Researcher: This site on fatty acyl-CoA reductase from Mesangiospermae poses a mixed chemical problem: a binder must hydrogen-bond to a strand's backbone, cover greasy helices and accommodate charged groups nearby.

The target sequence is: MELGSVIQVLENKTILVTGATGFLAKIFVEKILRVQPNVKKLYLLVRAADAKSASQRLQNEVIAKDLYRVLREKLGANWNSFISEKVTSVPGDITLENLGVKDSNLVEEMWREVNIVVNVAATTNFDDRYDVH

The starting minibinder, 67 residues long, is: SRRRRRRRGILVLNLVAPGASPDEVREAIRQAREQYEELLREAEDNGEAEVIEGVFRLYLSVLDELN

Predicted complex (target, then binder):
Amino acid sequence: MELGSVIQVLENKTILVTGATGFLAKIFVEKILRVQPNVKKLYLLVRAADAKSASQRLQNEVIAKDLYRVLREKLGANWNSFISEKVTSVPGDITLENLGVKDSNLVEEMWREVNIVVNVAATTNFDDRYDVH
Amino acid sequence: SRRRRRRRGILVLNLVAPGASPDEVREAIRQAREQYEELLREAEDNGEAEVIEGVFRLYLSVLDELN
Repeated sequence: MELGSVIQVLENKTILVTGATGFLAKIFVEKILRVQPNVKKLYLLVRAADAKSASQRLQNEVIAKDLYRVLREKLGANWNSFISEKVTSVPGDITLENLGVKDSNLVEEMWREVNIVVNVAATTNFDDRYDVH
Repeated sequence: SRRRRRRRGILVLNLVAPGASPDEVREAIRQAREQYEELLREAEDNGEAEVIEGVFRLYLSVLDELN
């Protein structure tokens, strides 16, 4: 099965990604945006105190990075509108109730719209088997 | 109907971002495959199964790009 045909299943889907400032999550998000631009929306959970801080982290730590350069250059003048349409940063904390999201309208929107949740965690447990003793 | 919607259709995948070592990558793939098989067993219909496969293959593709 070719990747392009498999990724068609994400057309018009709304995806919540946690760990979005992590290295793998950034690659995962970039690949979705590049190969399935007809995804409906990506909510990126960012550890931040408020919407302004979350938006700044999204810009500085994710979409301004060199990883996104080719996609940004391909879209050119359409880049800002594409990102505004497809990506929403969400200030929150995965360890808290309702993912720490304080805006109740946003919580209701996400619950209603999200089809897929992708939790991305960095491993620090490579030695777990060594420690089982 | 609201109660029905609360448990419908939200697929949750837990993915590991491995470090650079081959052992970490192999373990991440093993865990993902185990989760993939479990999710497929619980899939409600063919549409959900296709999404599970799509996200799993996307994850593997991302891991392959880290070579």

How do they meet?

Modeller: Every structure and outcome here is predicted, with no binding measurements involved. The binder's strand pairs with target Asn115 through Ala121, while its second helix lies against target Leu24, Phe28 and Lys31. Each candidate is compared with the parent sequence, the best design so far. Residues belong to the binder unless I assign them to the target.

Researcher: What does V16T+E24Q do?

Modeller: It is level by the score, so the parent sequence stays. Thr16 gives up valine's packing against target Thr123, and Gln24 loses a faint contact there, suggesting that neither contact matters much.

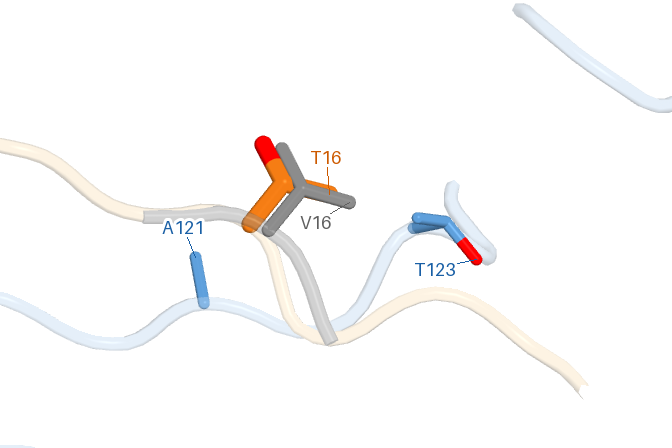
V16T near target Ala121 and Thr123, with the old side chain gray, the new one orange and target residues blue. Each close-up shows one of several predicted models, with close polar atoms joined by dashes; the text counts only contacts that most of the models share.

Researcher: And R6E+P18F+L63F?

Modeller: That candidate is far inferior by the score. Pro18 and Leu63 only graze target Leu24 in the parent sequence, and Arg6 has no stable partner. The variant cannot be placed reliably, so crowding by the new rings is only a guess.

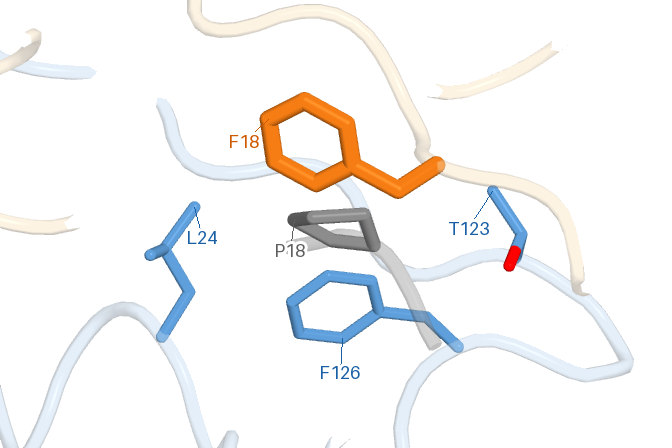
P18F beside target Leu24, Thr123 and Phe126.

Researcher: How about R5N+L66R?

Modeller: Far inferior by the score, again without a dependable binding mode. Arg5 has no lasting contact to lose, but Leu66 rests on target Phe23 and Ile27, a greasy patch that probably suits a charge poorly.

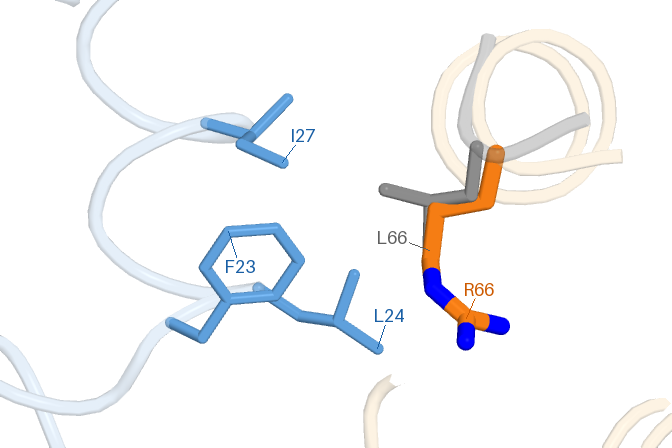
L66R with target Phe23, Leu24 and Ile27.

Researcher: What of V12L+N14H+G54L?

Modeller: By the score it is far inferior, and its placement is uncertain. Originally Val12 touches target Val117, Asn14 hydrogen-bonds to target Asn119, and Gly54 skims target Val6 and Val9. Every substitution adds bulk, so any could spoil the fit.

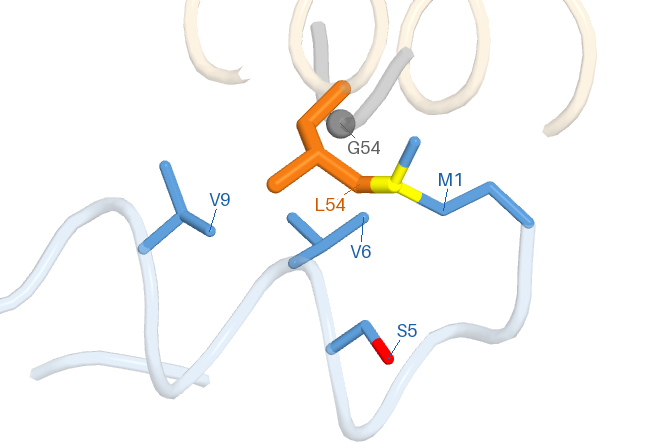
G54L facing target Met1, Ser5, Val6 and Val9.

Researcher: What happens with L15F+E50R?

Modeller: It is far superior by the score and becomes the parent sequence. Phe15 keeps leucine's packing against target Val118 and its backbone bonds, while Arg50, like glutamate, only brushes target Val9. Val51 gains target Val9, and Leu66 loses target Ile27. These modest changes do not explain so large a gain.

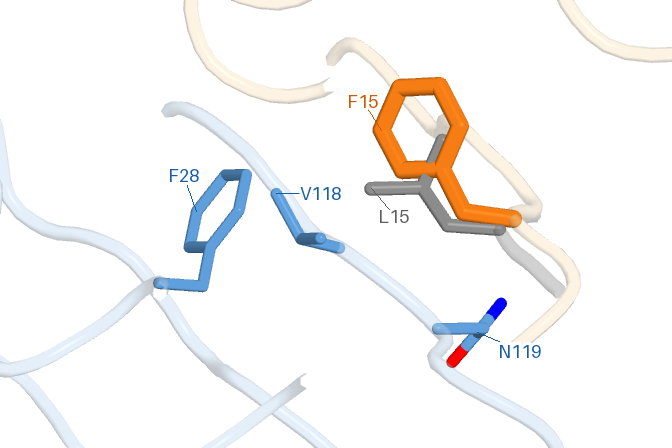
L15F among target Phe28, Val118 and Asn119.

Researcher: And L11P+A17E+G54A?

Modeller: Superior by the score, so all three carry forward. Pro11, lacking an amide hydrogen, loses the backbone bond to target Asn115 but nestles against that residue and target Ile116. Ala54's methyl reaches target Val6 and Leu10, plausibly filling a small hollow. Glu17 trades a backbone bond to target Ala121 for contact with target Phe23. The binder also shifts, letting Gly9's backbone bond to target Arg129 and Asp131, so credit cannot be divided.

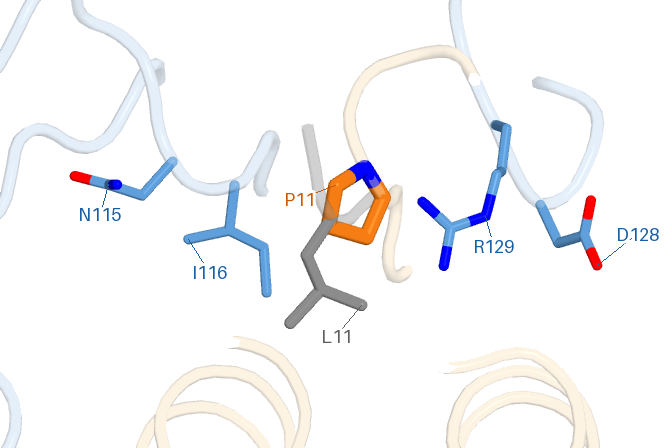
L11P near target Asn115, Ile116, Asp128 and Arg129.

Researcher: How does G9R+L13V fare?

Modeller: It is inferior by the score. Val13 preserves the strand pairing and adds contact with target Ile116. Arg9 lies against target Arg129 and Asp131 without glycine's backbone hydrogen bonds, a loss that may outweigh the added packing.

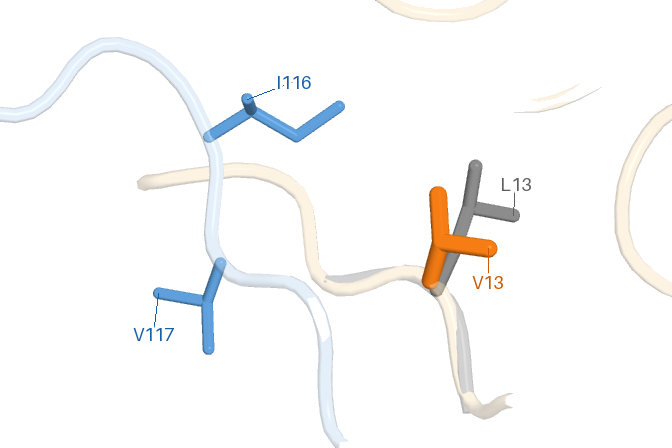
L13V alongside target Ile116 and Val117.

Researcher: What about F15L+L66P?

Modeller: The score is essentially unchanged, and the parent sequence stands. Leu15 keeps target Val118 but loses target Phe28, which Val55 picks up. Pro66 leaves target Phe23. Apparently neither the ring at 15 nor leucine at 66 is indispensable here.

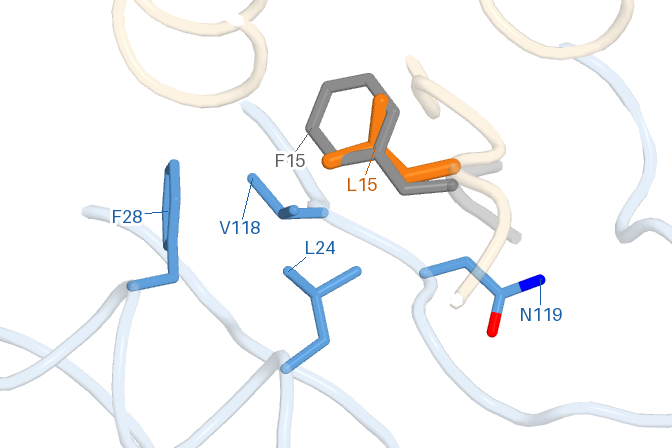
F15L with target Leu24, Phe28, Val118 and Asn119.

Researcher: And R4H+E17Q+L58R?

Modeller: This candidate is far inferior by the score, with no trustworthy placement. Leu58 normally sits among target Ile7, Phe28, Lys31 and Ile32, where arginine would probably bury a charge beside another positive one. Arg4's salt bridge to target Asp131 and Glu17's packing are also at stake.

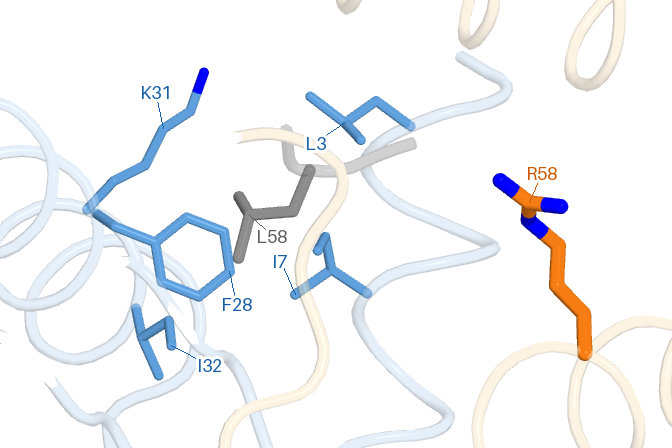
L58R, laid onto the earlier design's pose, amid target Leu3, Ile7, Phe28, Lys31 and Ile32.

Researcher: What comes of V16Q+Y59M?

Modeller: It is superior by the score and is the new parent sequence. Met59 settles against target Leu24 and Phe28, which tyrosine only grazes, so a flexible nonpolar chain may fit better. Gln16 only skims target Ala121 and Ala122. Asn14 also gains packing with target Phe126 and a bond to the backbone of target Asp127. Either substitution could be responsible.

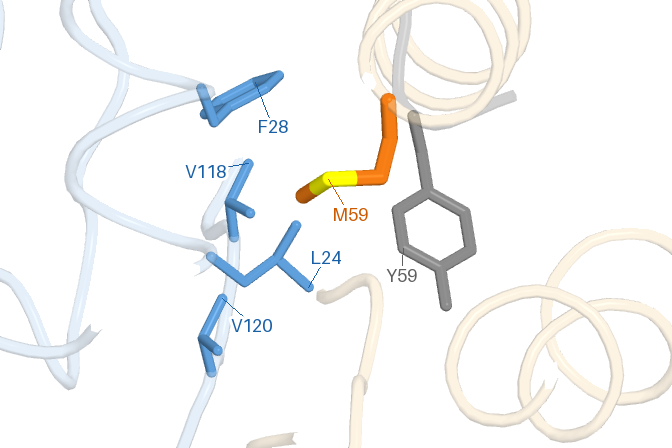
Y59M beside target Leu24, Phe28, Val118 and Val120.

Researcher: How about F15M+E17Q+E44M?

Modeller: Inferior by the score. Met44 cannot keep glutamate's salt bridge to target Arg129, and Gln17 leaves target Ala122. Met15 reaches target Leu24 and Phe28 but loses target Val118 and the backbone bond to target Ala121. The new greasy contacts seemingly fail to repay these losses.

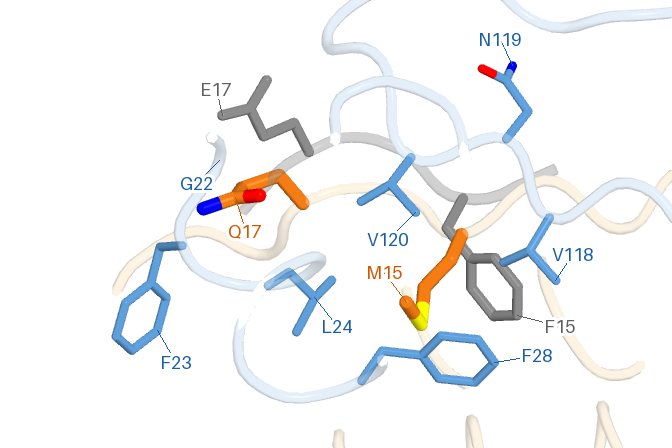
F15M+E17Q near target Phe23, Leu24, Phe28, Val118 and Val120.

Researcher: And R6F+R8L?

Modeller: By the score, it is inferior. Both new side chains reach target Trp111, and Phe6 also meets target Val117, whereas the arginines hardly engage. However, Ile10 loses target Val117, Val12 loses target Tyr130, and Asn14 loses its bond to target Asp127. The added packing may displace a better arrangement.

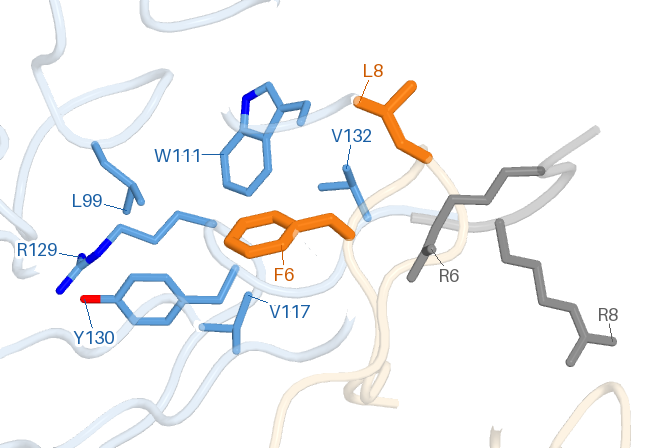
R6F+R8L, with the old binder laid onto the new pose, near target Trp111, Val117 and Tyr130.

Researcher: What does G19A+R57Q+E65A give?

Modeller: A candidate inferior by the score. Gln57 still touches target Val6, and Ala19 loses only a glancing contact with target Phe23. Ala65 forfeits packing and the salt bridges to target Lys31 and Arg34, the likeliest cost, although it is not isolated.

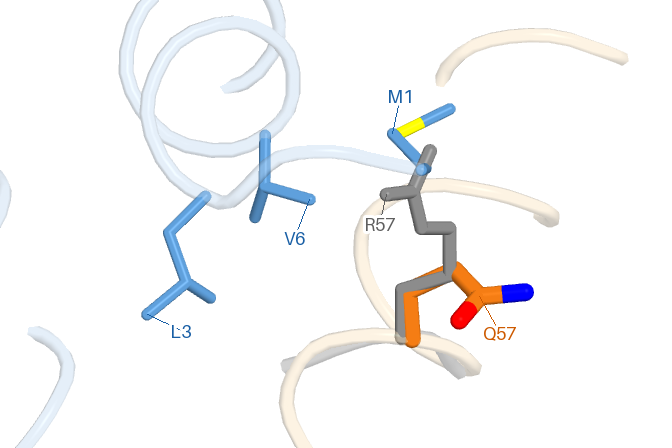
R57Q with target Met1, Leu3 and Val6.

Researcher: What about R8Y+S61P?

Modeller: That pair is inferior by the score. Tyr8 stays peripheral, like arginine. Ser61 touches target Leu3 and hydrogen-bonds to target Lys31; proline loses those interactions and may also distort the helix.

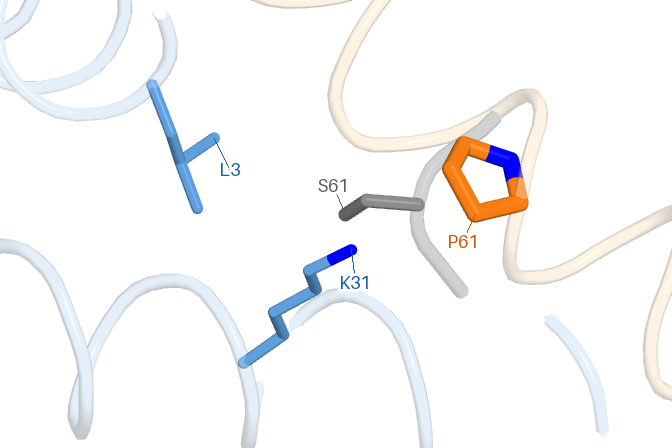
S61P beside target Leu3 and Lys31.

Researcher: And F15H+E65P?

Modeller: Far inferior by the score. The more polar His15 keeps its backbone bonds but no longer packs against target Val118 and Val120. Pro65 abandons the salt bridges to target Lys31 and Arg34. Strand and helix probably suffer together.

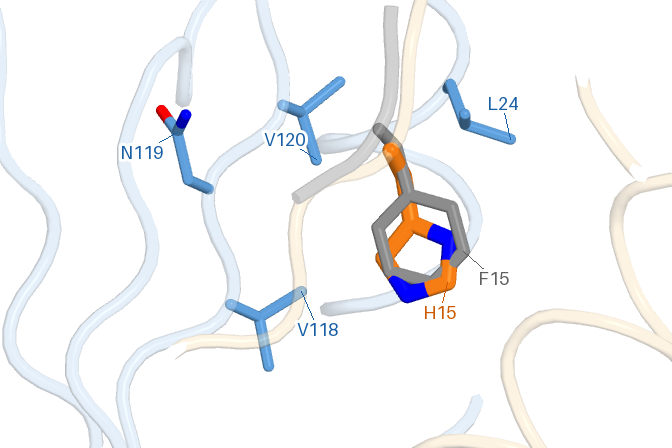
F15H among target Leu24, Val118, Asn119 and Val120.

Researcher: How does R8K+E17R+V62A compare?

Modeller: It comes out far inferior by the score. Lys8 brings its charge near target Arg129, and the smaller Ala62 loses target Phe28, while Arg17 retains contact with target Ala122. Repulsion and thinner hydrophobic cover are both plausible causes.

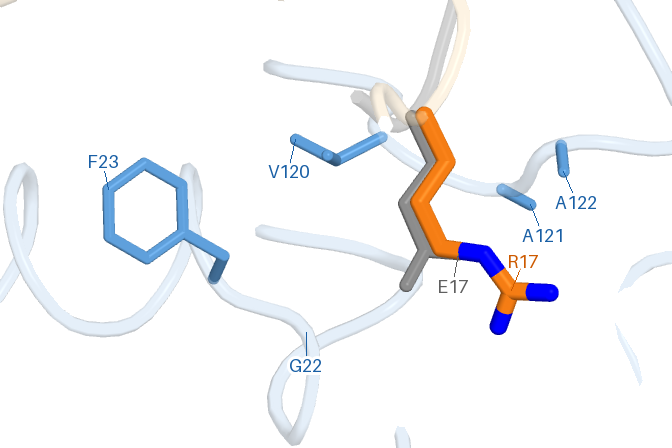
E17R near target Phe23, Val120, Ala121 and Ala122.

Researcher: What of R8W+G9R+M59G?

Modeller: It is inferior by the score. Trp8 finds no stable partner, Arg9 loses the backbone bonds to target Arg129 and Asp131, and Gly59 has no side chain to cover target Leu24 and Phe28. Both candidates with Arg9 lose those bonds, suggesting that this loop prefers glycine.

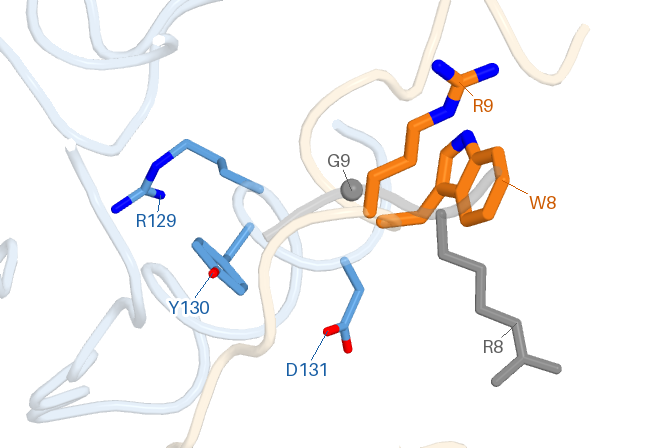
G9R+R8W with target Arg129, Tyr130 and Asp131.

Researcher: And G9W+P11W+V12N?

Modeller: By the score, far inferior. The strand slips out of register: Trp9 now pairs with target Asn115 and Val117, and Trp11 with target Val117 and Asn119. Asn12 finds new hydrogen bonds but loses valine's packing against target Val117 and Tyr130, while Ile10 leaves target Trp111, Val114 and Ile116. The large rings may not fit the original alignment.

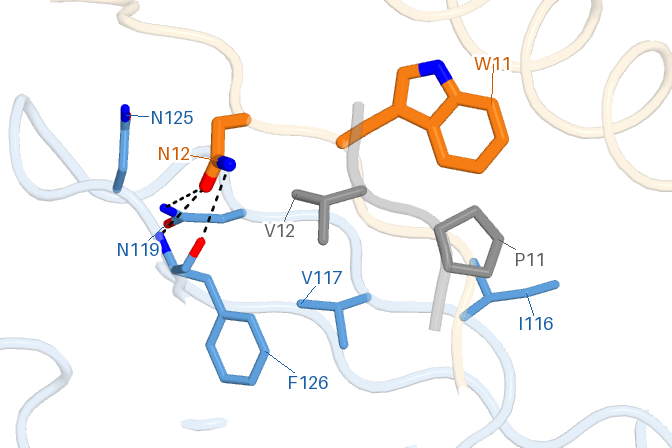
V12N+P11W, with the old binder laid onto the new pose, near target Ile116, Val117, Asn119 and Phe126.

Researcher: What happens with P11Y+E65R?

Modeller: It is far inferior by the score. Tyr11 keeps the backbone bond to target Val117 but loses proline's packing against target Asn115 and Ile116. Arg65 makes no lasting contact, as might be expected of a positive charge facing target Lys31 and Arg34. Gly9's hydrogen bonds also disappear.

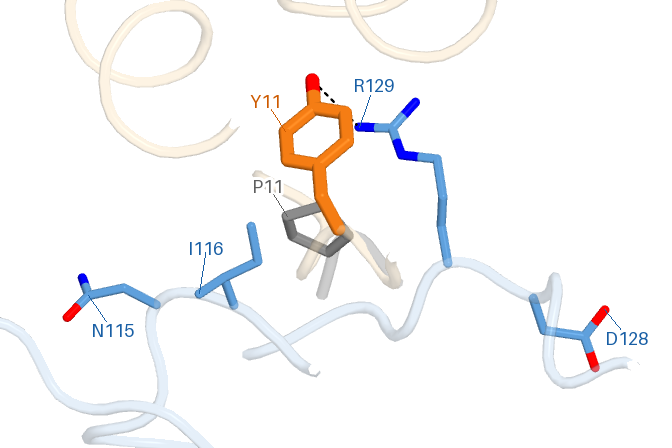
P11Y beside target Asn115, Ile116, Asp128 and Arg129.

Researcher: Which design is best overall?

Modeller: The one carrying L11P+L15F+V16Q+A17E+E50R+G54A+Y59M. It is far superior to the start by the score, and its interface is predicted with confidence.

Its sequence is: SRRRRRRRGIPVLNFQEPGASPDEVREAIRQAREQYEELLREAEDNGEARVIEAVFRLMLSVLDELN

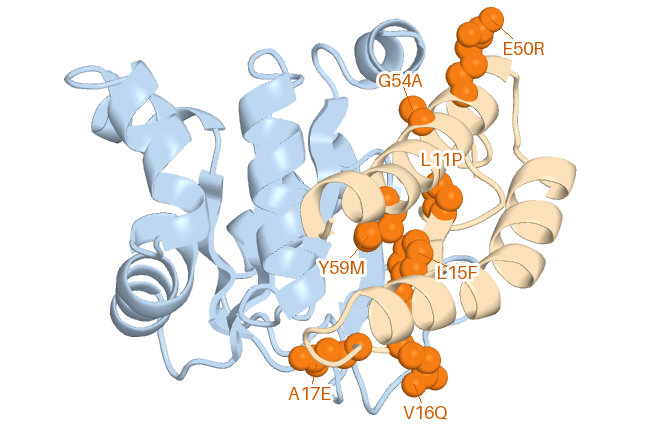
The whole final complex, with the target pale blue, the binder pale orange and side chains that differ from the start as orange spheres.

Researcher: So what does this target want from a binder?

Modeller: Because substitutions come in groups, the preferences at single positions are inferences. The predictions favor a strand held in register against target Val117 to Ala121, with target Phe126 to Asp131 along its other side. That means glycine at 9, compact proline at 11, aliphatic side chains at 10, 12 and 13, and hydrogen-bonding asparagine at 14. Position 15 suits phenylalanine, or perhaps leucine, against target Val118.

On the helix, they favor a small nonpolar residue at 54 facing target Val6 and Leu10, with Leu58, Met59 and Val62 covering the patch around target Phe28. Polar partners line the rim: Ser61 for target Lys31, Glu65 for target Lys31 and Arg34, and Glu44 and Glu48 for target Arg129.

The predictions argue against bulky residues at 9 and 11, charge in the hydrophobic patch, shrinking 59 or 62, proline at 61, and removing the acid at 65. Extra packing seems a poor trade when it costs existing hydrogen bonds or salt bridges.